# Side-chain replacements in a minibinder for a Rhodospirillales response regulator

The starting design is a helical minibinder of 72 residues that lays its third and fourth helices against a largely helical face of a response regulator from Rhodospirillales. All structures and outcomes here come from computational prediction, and none has been checked by experiment.

Target sequence: MIDAPVKRVLVIDDDQGFRDFARDAALSQGWAVETAANGQGGCTAFTRFKPDVVVLDIVMPEMDGFEVLRWFAQSGAVAKFIVLTGYNPDYANAAEKLGGAMGLNQVQMLTKPVRLATLVAAIAG

Starting binder sequence: SYSLEEIARILESEEIKSIVKEMPPIQRRFYKILKEVFEELIAEGGSDRPIPELFEAFLAIVNRFIEEKAAQ

In silico complex, binder last:
Amino acid sequence: MIDAPVKRVLVIDDDQGFRDFARDAALSQGWAVETAANGQGGCTAFTRFKPDVVVLDIVMPEMDGFEVLRWFAQSGAVAKFIVLTGYNPDYANAAEKLGGAMGLNQVQMLTKPVRLATLVAAIAG
Amino acid sequence: SYSLEEIARILESEEIKSIVKEMPPIQRRFYKILKEVFEELIAEGGSDRPIPELFEAFLAIVNRFIEEKAAQ
């Protein structure tokens, strides 16, 4: 039986508390993890780190999550995207549809606040 | 469902532009990205991607904004 490769998780969120929470969650699972505080940092980290899963907050002050999703689609990114939203379901739906329209093949939505088990299951799946 | 020509016409309409101008920054940025995506797909001669569904998601955001503004 072939051992599964170590999952590589990139977390893009402007909230340090969430970045720390997500990092600890990923490390508890034995996954490689990197974080970025904004969209520019996220795009740079994506190129260098080559993640299997991207956890992305749709609302960020300097570069919104829609712009980040578009960048990933245009760059030919092959990863699962977990998009975090507040309580506004219209933005969650819009992000999913935008990802699909731009050719991203795996986009999953989660609503903040997110529980540890929910985040881990989304990344693992 | 909407054709790409109908979507382009609606996105360029003065009605939509004036509503978008009043929206919060994140919604305005989504509109800008949406227009650019539609323009690319039209230039490619259409697509089998879920473009009408994306446009409907945009319209849902517009309609919610109008409703919230009217409730003020």
């Amino acid at each position: 039986m072939i051992d599964a490769p170590v999952k590589r998780v990139l977390v893009i969120d402007d909230d340090q508390g969430f970045r720390d929470f997500a990092r600890d969650a990923a490390l508890s699972q034995g996954w490689a993890v990197e974080t970025a505080a904004n969209g520019q940092g996220g795009c740079t980290a994506f190129t260098r780190f080559k993640p299997d899963v991207v956890v992305l907050d749709i609302v960020m002050p300097e570069m919104d999550g829609f712009e980040v999703l578009r960048w990933f689609a245009q760059s030919g990114a092959v990863a699962k995207f977990i998009v975090l939203t507040g309580y506004n379901p219209d933005y969650a739906n819009a992000a999913e549809k935008l990802g699909g329209a731009m050719g991203l093949n795996q986009v999953q939505m989660l609503t903040k606040p997110v529980r540890l088990a929910t985040l881990v299951a989304a990344i693992a799946g | 469902s909407y054709s790409l020509e109908e979507i382009a016409r609606i996105l360029e309409s003065e009605e939509i532009k004036s509503i978008v101008k009043e929206m919060p920054p994140i919604q305005r940025r989504f509109y800008k990205i949406l227009k650019e995506v539609f323009e690319e797909l039209i230039a490619e001669g259409g697509s089998d991607r879920p473009i009408p569904e994306l446009f409907e998601a945009f319209l849902a955001i517009v309609n919610r904004f109008i409703e919230e503004k009217a409730a003020q």

From helix 3, the binder's Ile26, Phe30, Ile33 and Val37 cover a hydrophobic patch formed by the target's Val59, Phe66, Tyr91, Ala94, Leu98 and Met102. From helix 4, Leu54, Ala57 and Ile61 meet the same patch along its other side. Polar contacts surround it. The binder's Gln27 hydrogen-bonds to the target's Tyr91, its Glu36 and Glu40 form salt bridges with the target's Arg70, and its Arg64 forms one with the target's Asp90.

Each variant is made from the running best, initially the starting design, and compared with it. Replacements are always in the binder.

Variant 1. If we introduce Glu36Asp, what we see is steady predicted binding. Aspartate is one methylene shorter than glutamate, yet it still lies against the target's Arg70 and keeps the salt bridge. This helix 3 position appears to tolerate a shorter reach when the charge is preserved. The running best keeps Glu36.

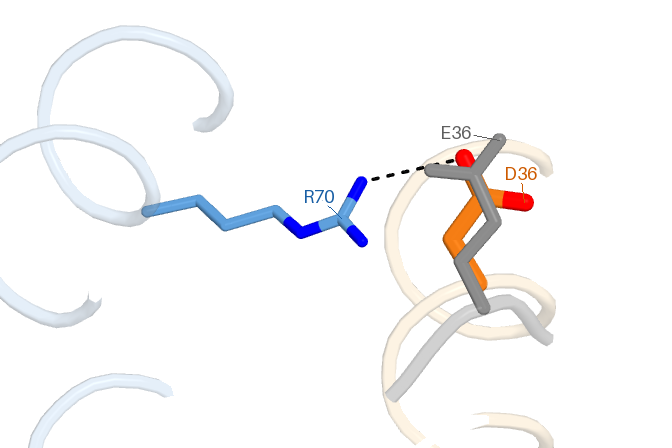
Glu36Asp beside the target's Arg70, with the old side chain in gray, the new one in orange and target residues in blue. Each close-up shows one of several predicted models, with close polar atoms joined by dashes; the text follows the consensus of the predictions, so the two can differ.

Variant 2. Ile26Lys+Arg29Phe+Phe30Leu, when placed in the running best, shifts predicted binding unfavorably. Before the change, Ile26 touches the target's Val59, Phe66 and Tyr91, Arg29 touches its Asp64, and Phe30 its Phe66, Ala94 and Leu98. Afterward the binder cannot be placed reliably. A charge in the greasy patch, a ring beside an acid and a smaller central side chain are all plausible liabilities, but we cannot separate them. The set is dropped.

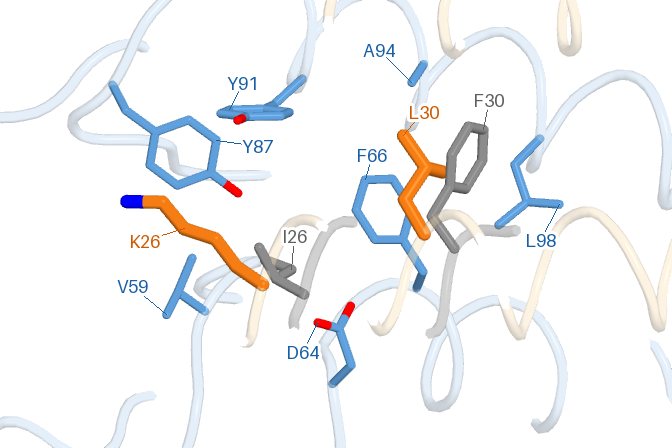
Ile26Lys and Phe30Leu, with target residues including Val59, Phe66, Tyr91 and Leu98.

Variant 3. Predicted binding after Gln27Glu: improved. Like glutamine, glutamate rests against the target's Tyr91 and hydrogen-bonds to it. A carboxylate may be a better partner than an amide for the tyrosine hydroxyl, though the unchanged contacts do not themselves explain the gain. Glu27 joins the running best.

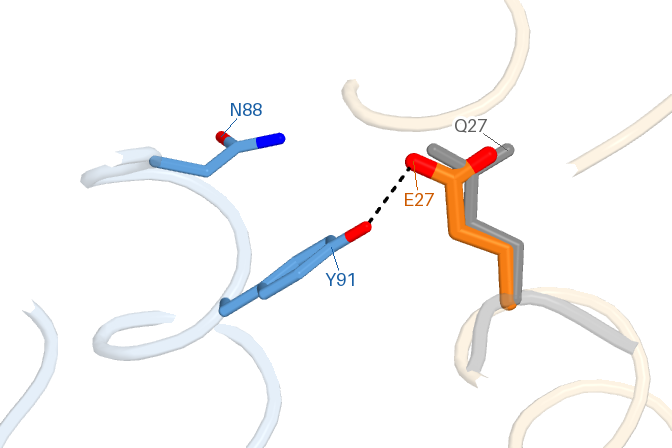
Gln27Glu near the target's Asn88 and Tyr91.

Variant 4. With Pro50Ala, the prediction is tighter binding. Proline, early in helix 4, touches the target's Gly100 and Ala101, whereas alanine touches only Ala101. The binder's Arg49 also stops leaning on Ala101, while its Glu53 gains a salt bridge with the target's Lys97. Removing the rigid ring may let the helix settle in a way that suits this charge pair. Ala50 is carried forward.

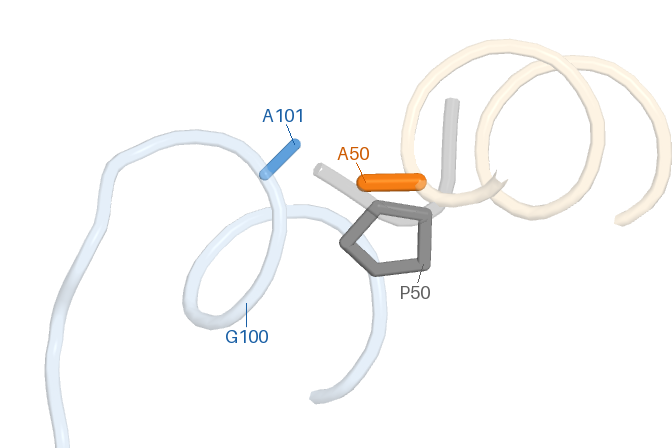
Pro50Ala beside the target's Gly100 and Ala101.

Variant 5. Ile26Val+Glu36Ala+Leu54Met shifts modelled binding very unfavorably. No dependable complex emerges, so only the old contacts can guide us. Valine shortens a side chain that reaches the target's Val59, Asp64, Phe66 and Tyr91, alanine removes a charge paired with its Arg70, and methionine changes the shape presented to its Lys97 and Leu98. Any of these could contribute, and none is kept.

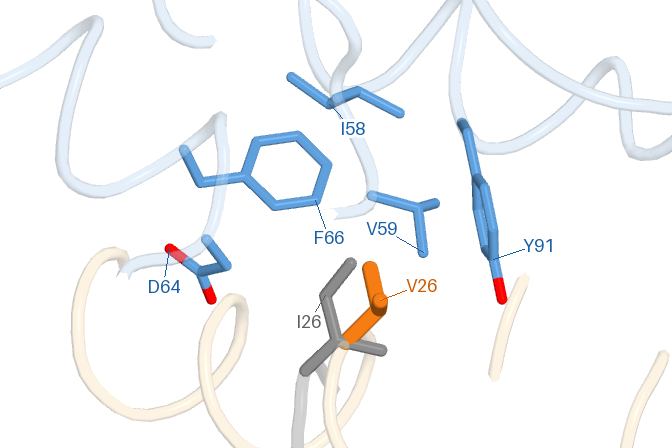
Ile26Val among the target's Ile58, Val59, Asp64, Phe66 and Tyr91.

Variant 6. Expected binding after Leu54Val: greatly reduced. Valine still touches the target's Lys97 and Leu98, as leucine does, but the neighboring binder residue Glu53 no longer lies along Lys97. Valine is shorter and branches close to the backbone, so it probably fills the space less well and suits the helix less. Keeping the same partners need not mean keeping the same fit. Leu54 stays.

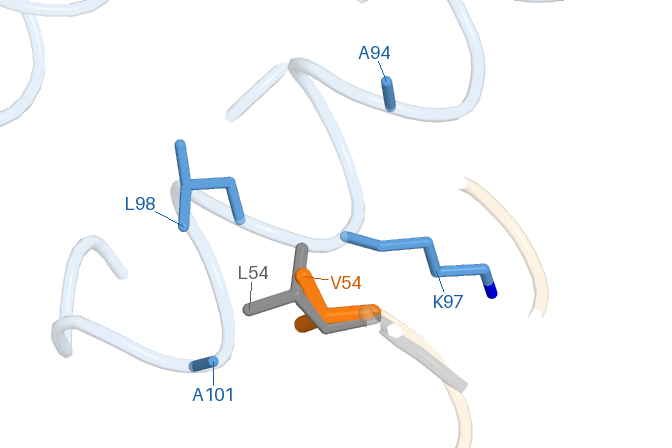
Leu54Val with the target's Ala94, Lys97, Leu98 and Ala101.

Variant 7. If we introduce Ala57His, predicted binding becomes much looser. The alanine methyl on helix 4 sits against the target's Asn93, Ala94 and Lys97, and with histidine the binder has no well-defined position on the target. The likely reason is that the helices approach too closely here to admit a ring. Ala57 remains.

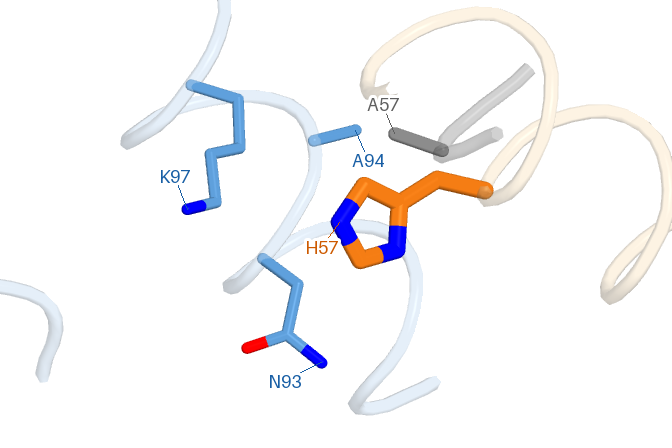
Ala57His facing the target's Asn93, Ala94 and Lys97.

Variant 8. Glu36Asp, now placed in a running best that carries Glu27 and Ala50, leaves predicted binding about where it was. Either acid touches the target's Arg70 and forms a salt bridge with it, which again suggests that exact length matters little here. Glu36 is retained.

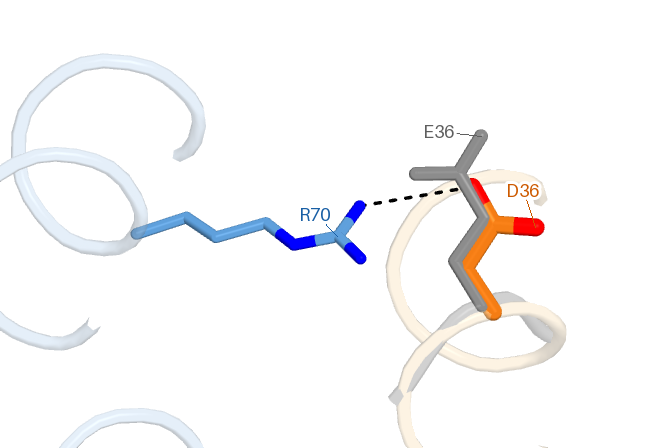
Glu36Asp next to the target's Arg70.

Variant 9. Computed binding after Ala57Thr: sharply reduced. Alanine's fit against the target's Asn93, Ala94 and Lys97 gives way to an uncertain binding arrangement. Threonine is much smaller than histidine, so the two results together suggest that even a modest branch crowds this spot, and its hydroxyl may also be awkward to bury. The running best keeps alanine.

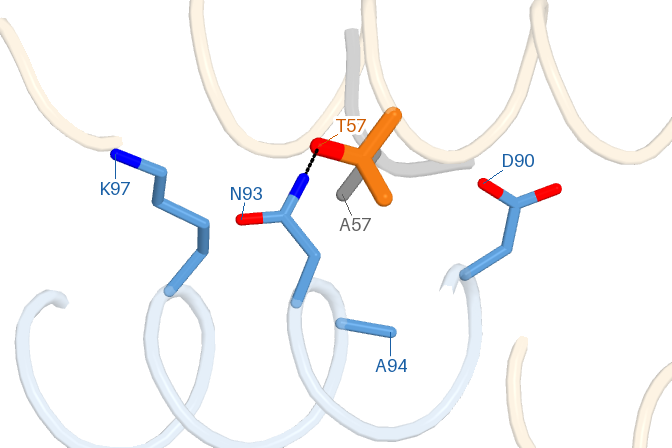
Ala57Thr with the target's Asp90, Asn93, Ala94 and Lys97.

Variant 10. With Arg64Leu, we see much looser binding in the prediction. The binder's arginine lies against the target's Asp90 and pairs with its charge, while leucine only grazes Asn88, Asp90 and Tyr91. The binder's Ile26 also loses touch with Tyr91. This end of helix 4 seems to need a long, positive side chain, and leucine offers neither the reach nor the charge. Arg64 stays.

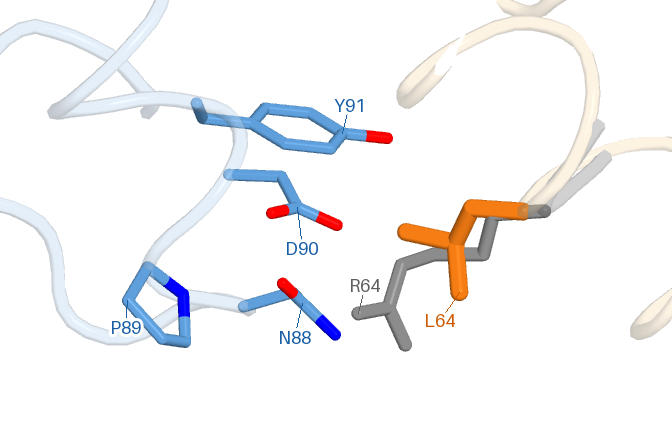
Arg64Leu near the target's Asn88, Pro89, Asp90 and Tyr91.

Variant 11. Glu27Ile, when placed in the running best, shifts predicted binding very favorably. The hydrogen bond to the target's Tyr91 disappears, but isoleucine still sits against that residue, and the binder's Ile26 gains contact with the target's Ile58. Covering the tyrosine with hydrocarbon is apparently worth more than the hydrogen bond, perhaps because a carboxylate must shed water to approach this patch. Ile27 is carried forward.

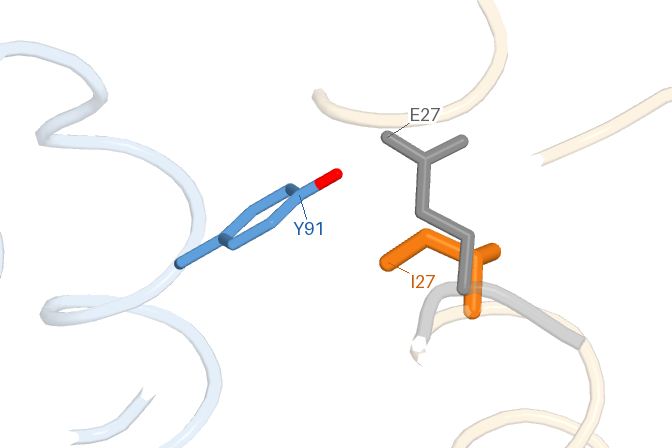
Glu27Ile against the target's Tyr91.

Variant 12. Predicted binding after Phe30Trp+Glu53Val+Arg64Asn: greatly reduced. The complex is too uncertain to show new contacts. Tryptophan adds bulk where phenylalanine meets the target's Phe66, Ala94 and Leu98, valine removes an acid beside its Lys97, and asparagine cannot make the salt bridge to its Asp90. That last loss echoes Arg64Leu, but the blame cannot be assigned to one replacement. All are discarded.

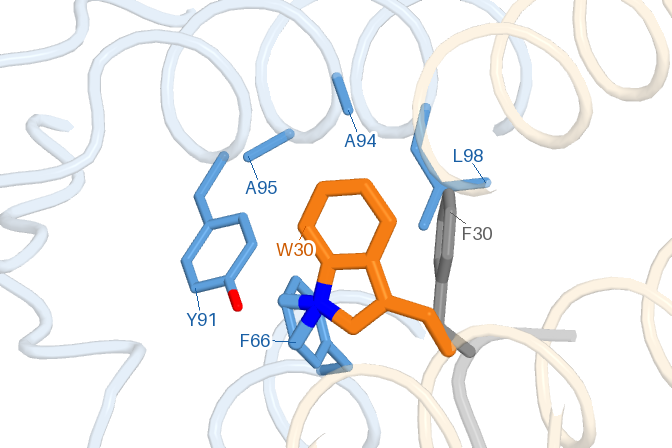
Phe30Trp among the target's Phe66, Tyr91, Ala94, Ala95 and Leu98.

Variant 13. If we introduce Phe38His, expected binding holds steady. Although position 38 belongs to helix 3, neither ring makes a consistent contact with the target, which probably explains why the added polarity matters so little. The running best keeps Phe38.

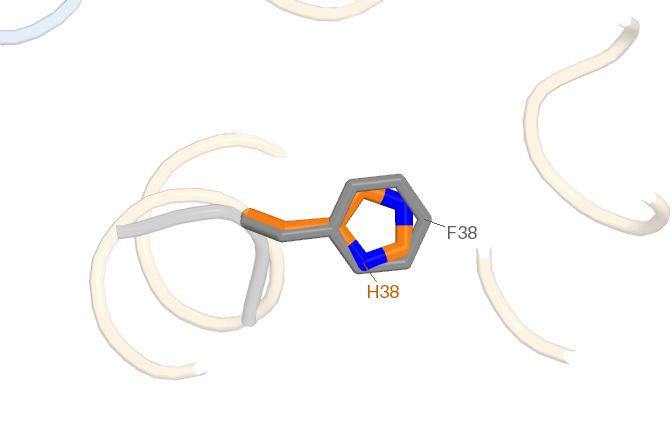
Phe38His, with no target residue close enough to be drawn.

Variant 14. Leu41Ile+Pro52Val+Ile61Met shifts modelled binding favorably. Position 41 only brushes the target's Ala101 before and after, and position 52 has no lasting target contact. Met61 keeps isoleucine's contacts with the target's Asp90 and Tyr91 and extends to Phe66 and Ala94, while the binder's Arg64 settles against the target's Pro89 and Asp90. Flexible methionine reaching into the hydrophobic patch is an attractive explanation, but the other replacements could help through the binder's own fold. All three are carried forward.

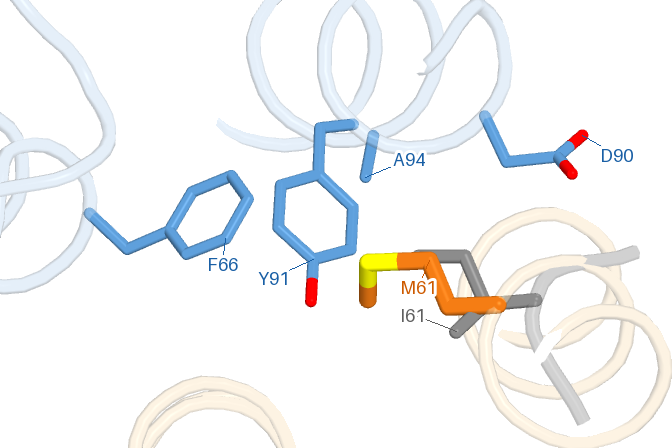
Ile61Met with the target's Phe66, Asp90, Tyr91 and Ala94.

Variant 15. Computed binding after Ile27Glu+Ile51Met+Ala60Ile: much reduced. Glu27 restores the hydrogen bond to the target's Tyr91, position 51 still has no regular target partner, and Ile60 touches the target's Asp90 as alanine does. The binder's Arg29 and Leu54 gain contact with the target's Asp64 and Ala101 respectively, but its Met61 leaves Ala94 and its Arg64 no longer nestles against Pro89 and Asp90. Giving up Ile27 is a likely cause, though the larger Ile60 might also displace helix 4. The set is dropped.

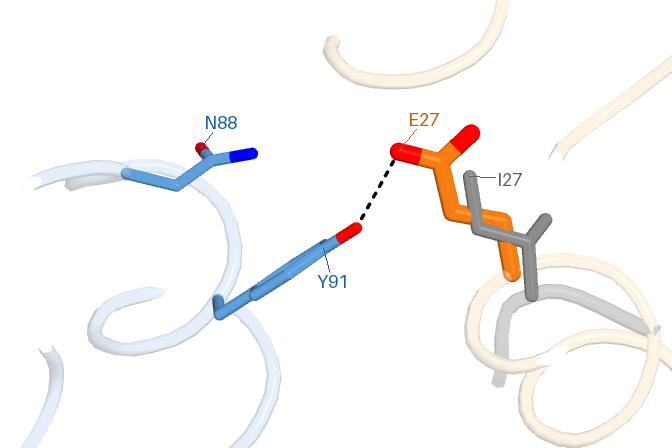
Ile27Glu near the target's Asn88 and Tyr91.

Variant 16. With Ala8Gly, the prediction is steady binding. Position 8 lies in helix 1 and does not engage the target with either residue. Glycine generally makes a helix less stable, but no such cost shows in this comparison. Ala8 stays.

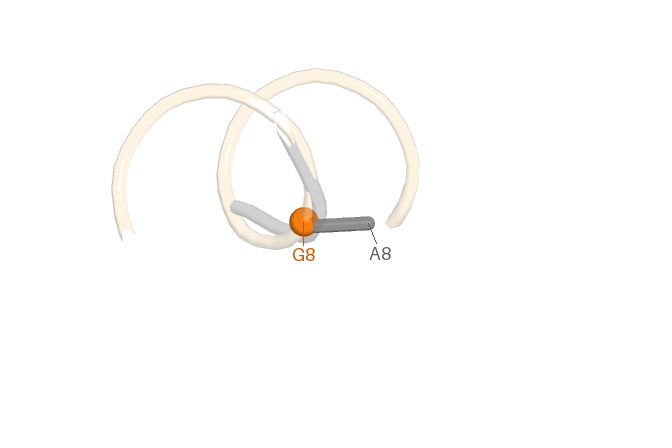
Ala8Gly, with no target residue near enough to appear.

Variant 17. Phe30Tyr+Glu36Gln+Glu53Asp, when placed in the running best, shifts predicted binding very unfavorably. Tyr30 keeps the target's Phe66 and Ala94 but loses Leu98. Gln36 touches the target's Arg70 with a hydrogen bond in place of the salt bridge, and Asp53 touches its Lys97 without the former charge pairing. The binder's Met61 and Arg64 also lose the target's Phe66 and Pro89 respectively. A hydroxyl in the hydrophobic center and weaker electrostatics at the rim could both contribute. None of these replacements is kept.

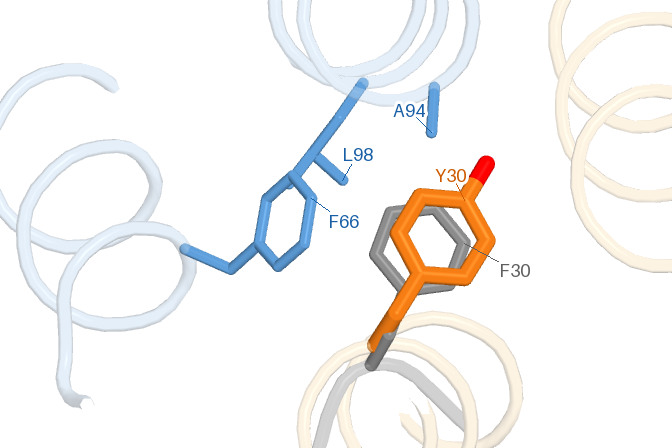
Phe30Tyr facing the target's Phe66, Ala94 and Leu98.

Variant 18. Expected binding after Ile27Glu alone: greatly reduced. The hydrogen bond to the target's Tyr91 returns, and contacts shift elsewhere. The binder's Arg29 trades the target's Glu67 for Asp64, its Glu36 moves against Arg70 while its Ile33 loses that contact, and its Ala57 parts from Lys97. This replacement is therefore enough to produce a large predicted loss like that of variant 15, supporting the inference that nonpolar cover suits Tyr91 better. Ile27 is retained.

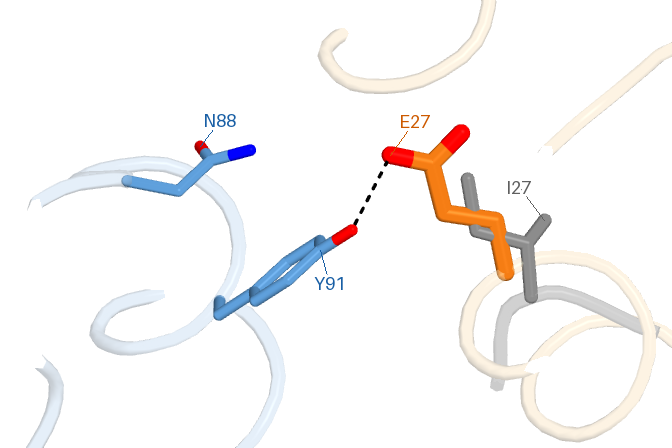
Ile27Glu beside the target's Asn88 and Tyr91.

The best design overall is variant 14, which differs from the start by Gln27Ile+Leu41Ile+Pro50Ala+Pro52Val+Ile61Met. It is predicted to bind far better than the starting design, and its interface is modelled with confidence.

Final binder sequence: SYSLEEIARILESEEIKSIVKEMPPIIRRFYKILKEVFEEIIAEGGSDRAIVELFEAFLAMVNRFIEEKAAQ

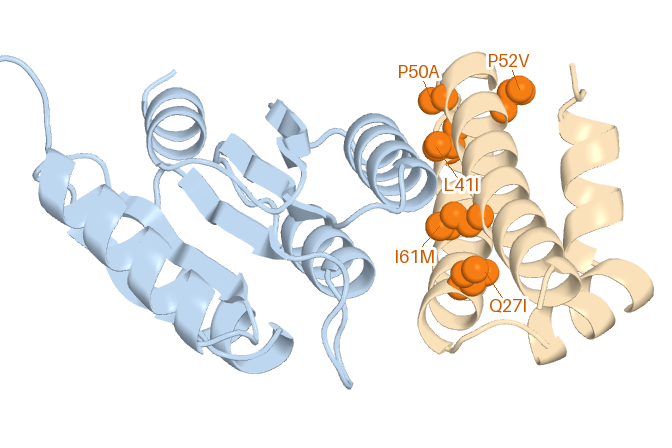
The whole final complex, with the target in pale blue, the binder in pale orange and side chains that differ from the start as orange spheres.

For this target, the predictions favor nonpolar cover over the patch around its Phe66, Tyr91, Ala94 and Leu98. The binder's Ile26, Ile27, Phe30, Ile33, Leu54 and Met61 provide it, and Val37 extends it to the target's Met102. The clearest preferences are isoleucine over glutamate at 27, despite the lost hydrogen bond, and leucine over valine at 54. Support for Ile26, Phe30 and Met61 comes only from combined replacements, and Ile33 and Val37 are untested. Where helix 4 approaches the target closely, the predictions favor alanine, both at 57 and in place of proline at 50.

Around the rim, the predictions favor complementary charges, most clearly the binder's Arg64 opposite the target's Asp90. The final model also pairs the binder's Glu36 and Glu40 with the target's Arg70, its Glu53 with Lys97, and its Arg29 with Asp64 and Glu67. Aspartate serves about as well at 36, and the replacements tried away from the interface at 8 and 38 make little difference. The changes to avoid, on these predictions, are enlarging Ala57, shortening Leu54, removing the charge from Arg64 and trading the nonpolar side chain at 27 for a polar one.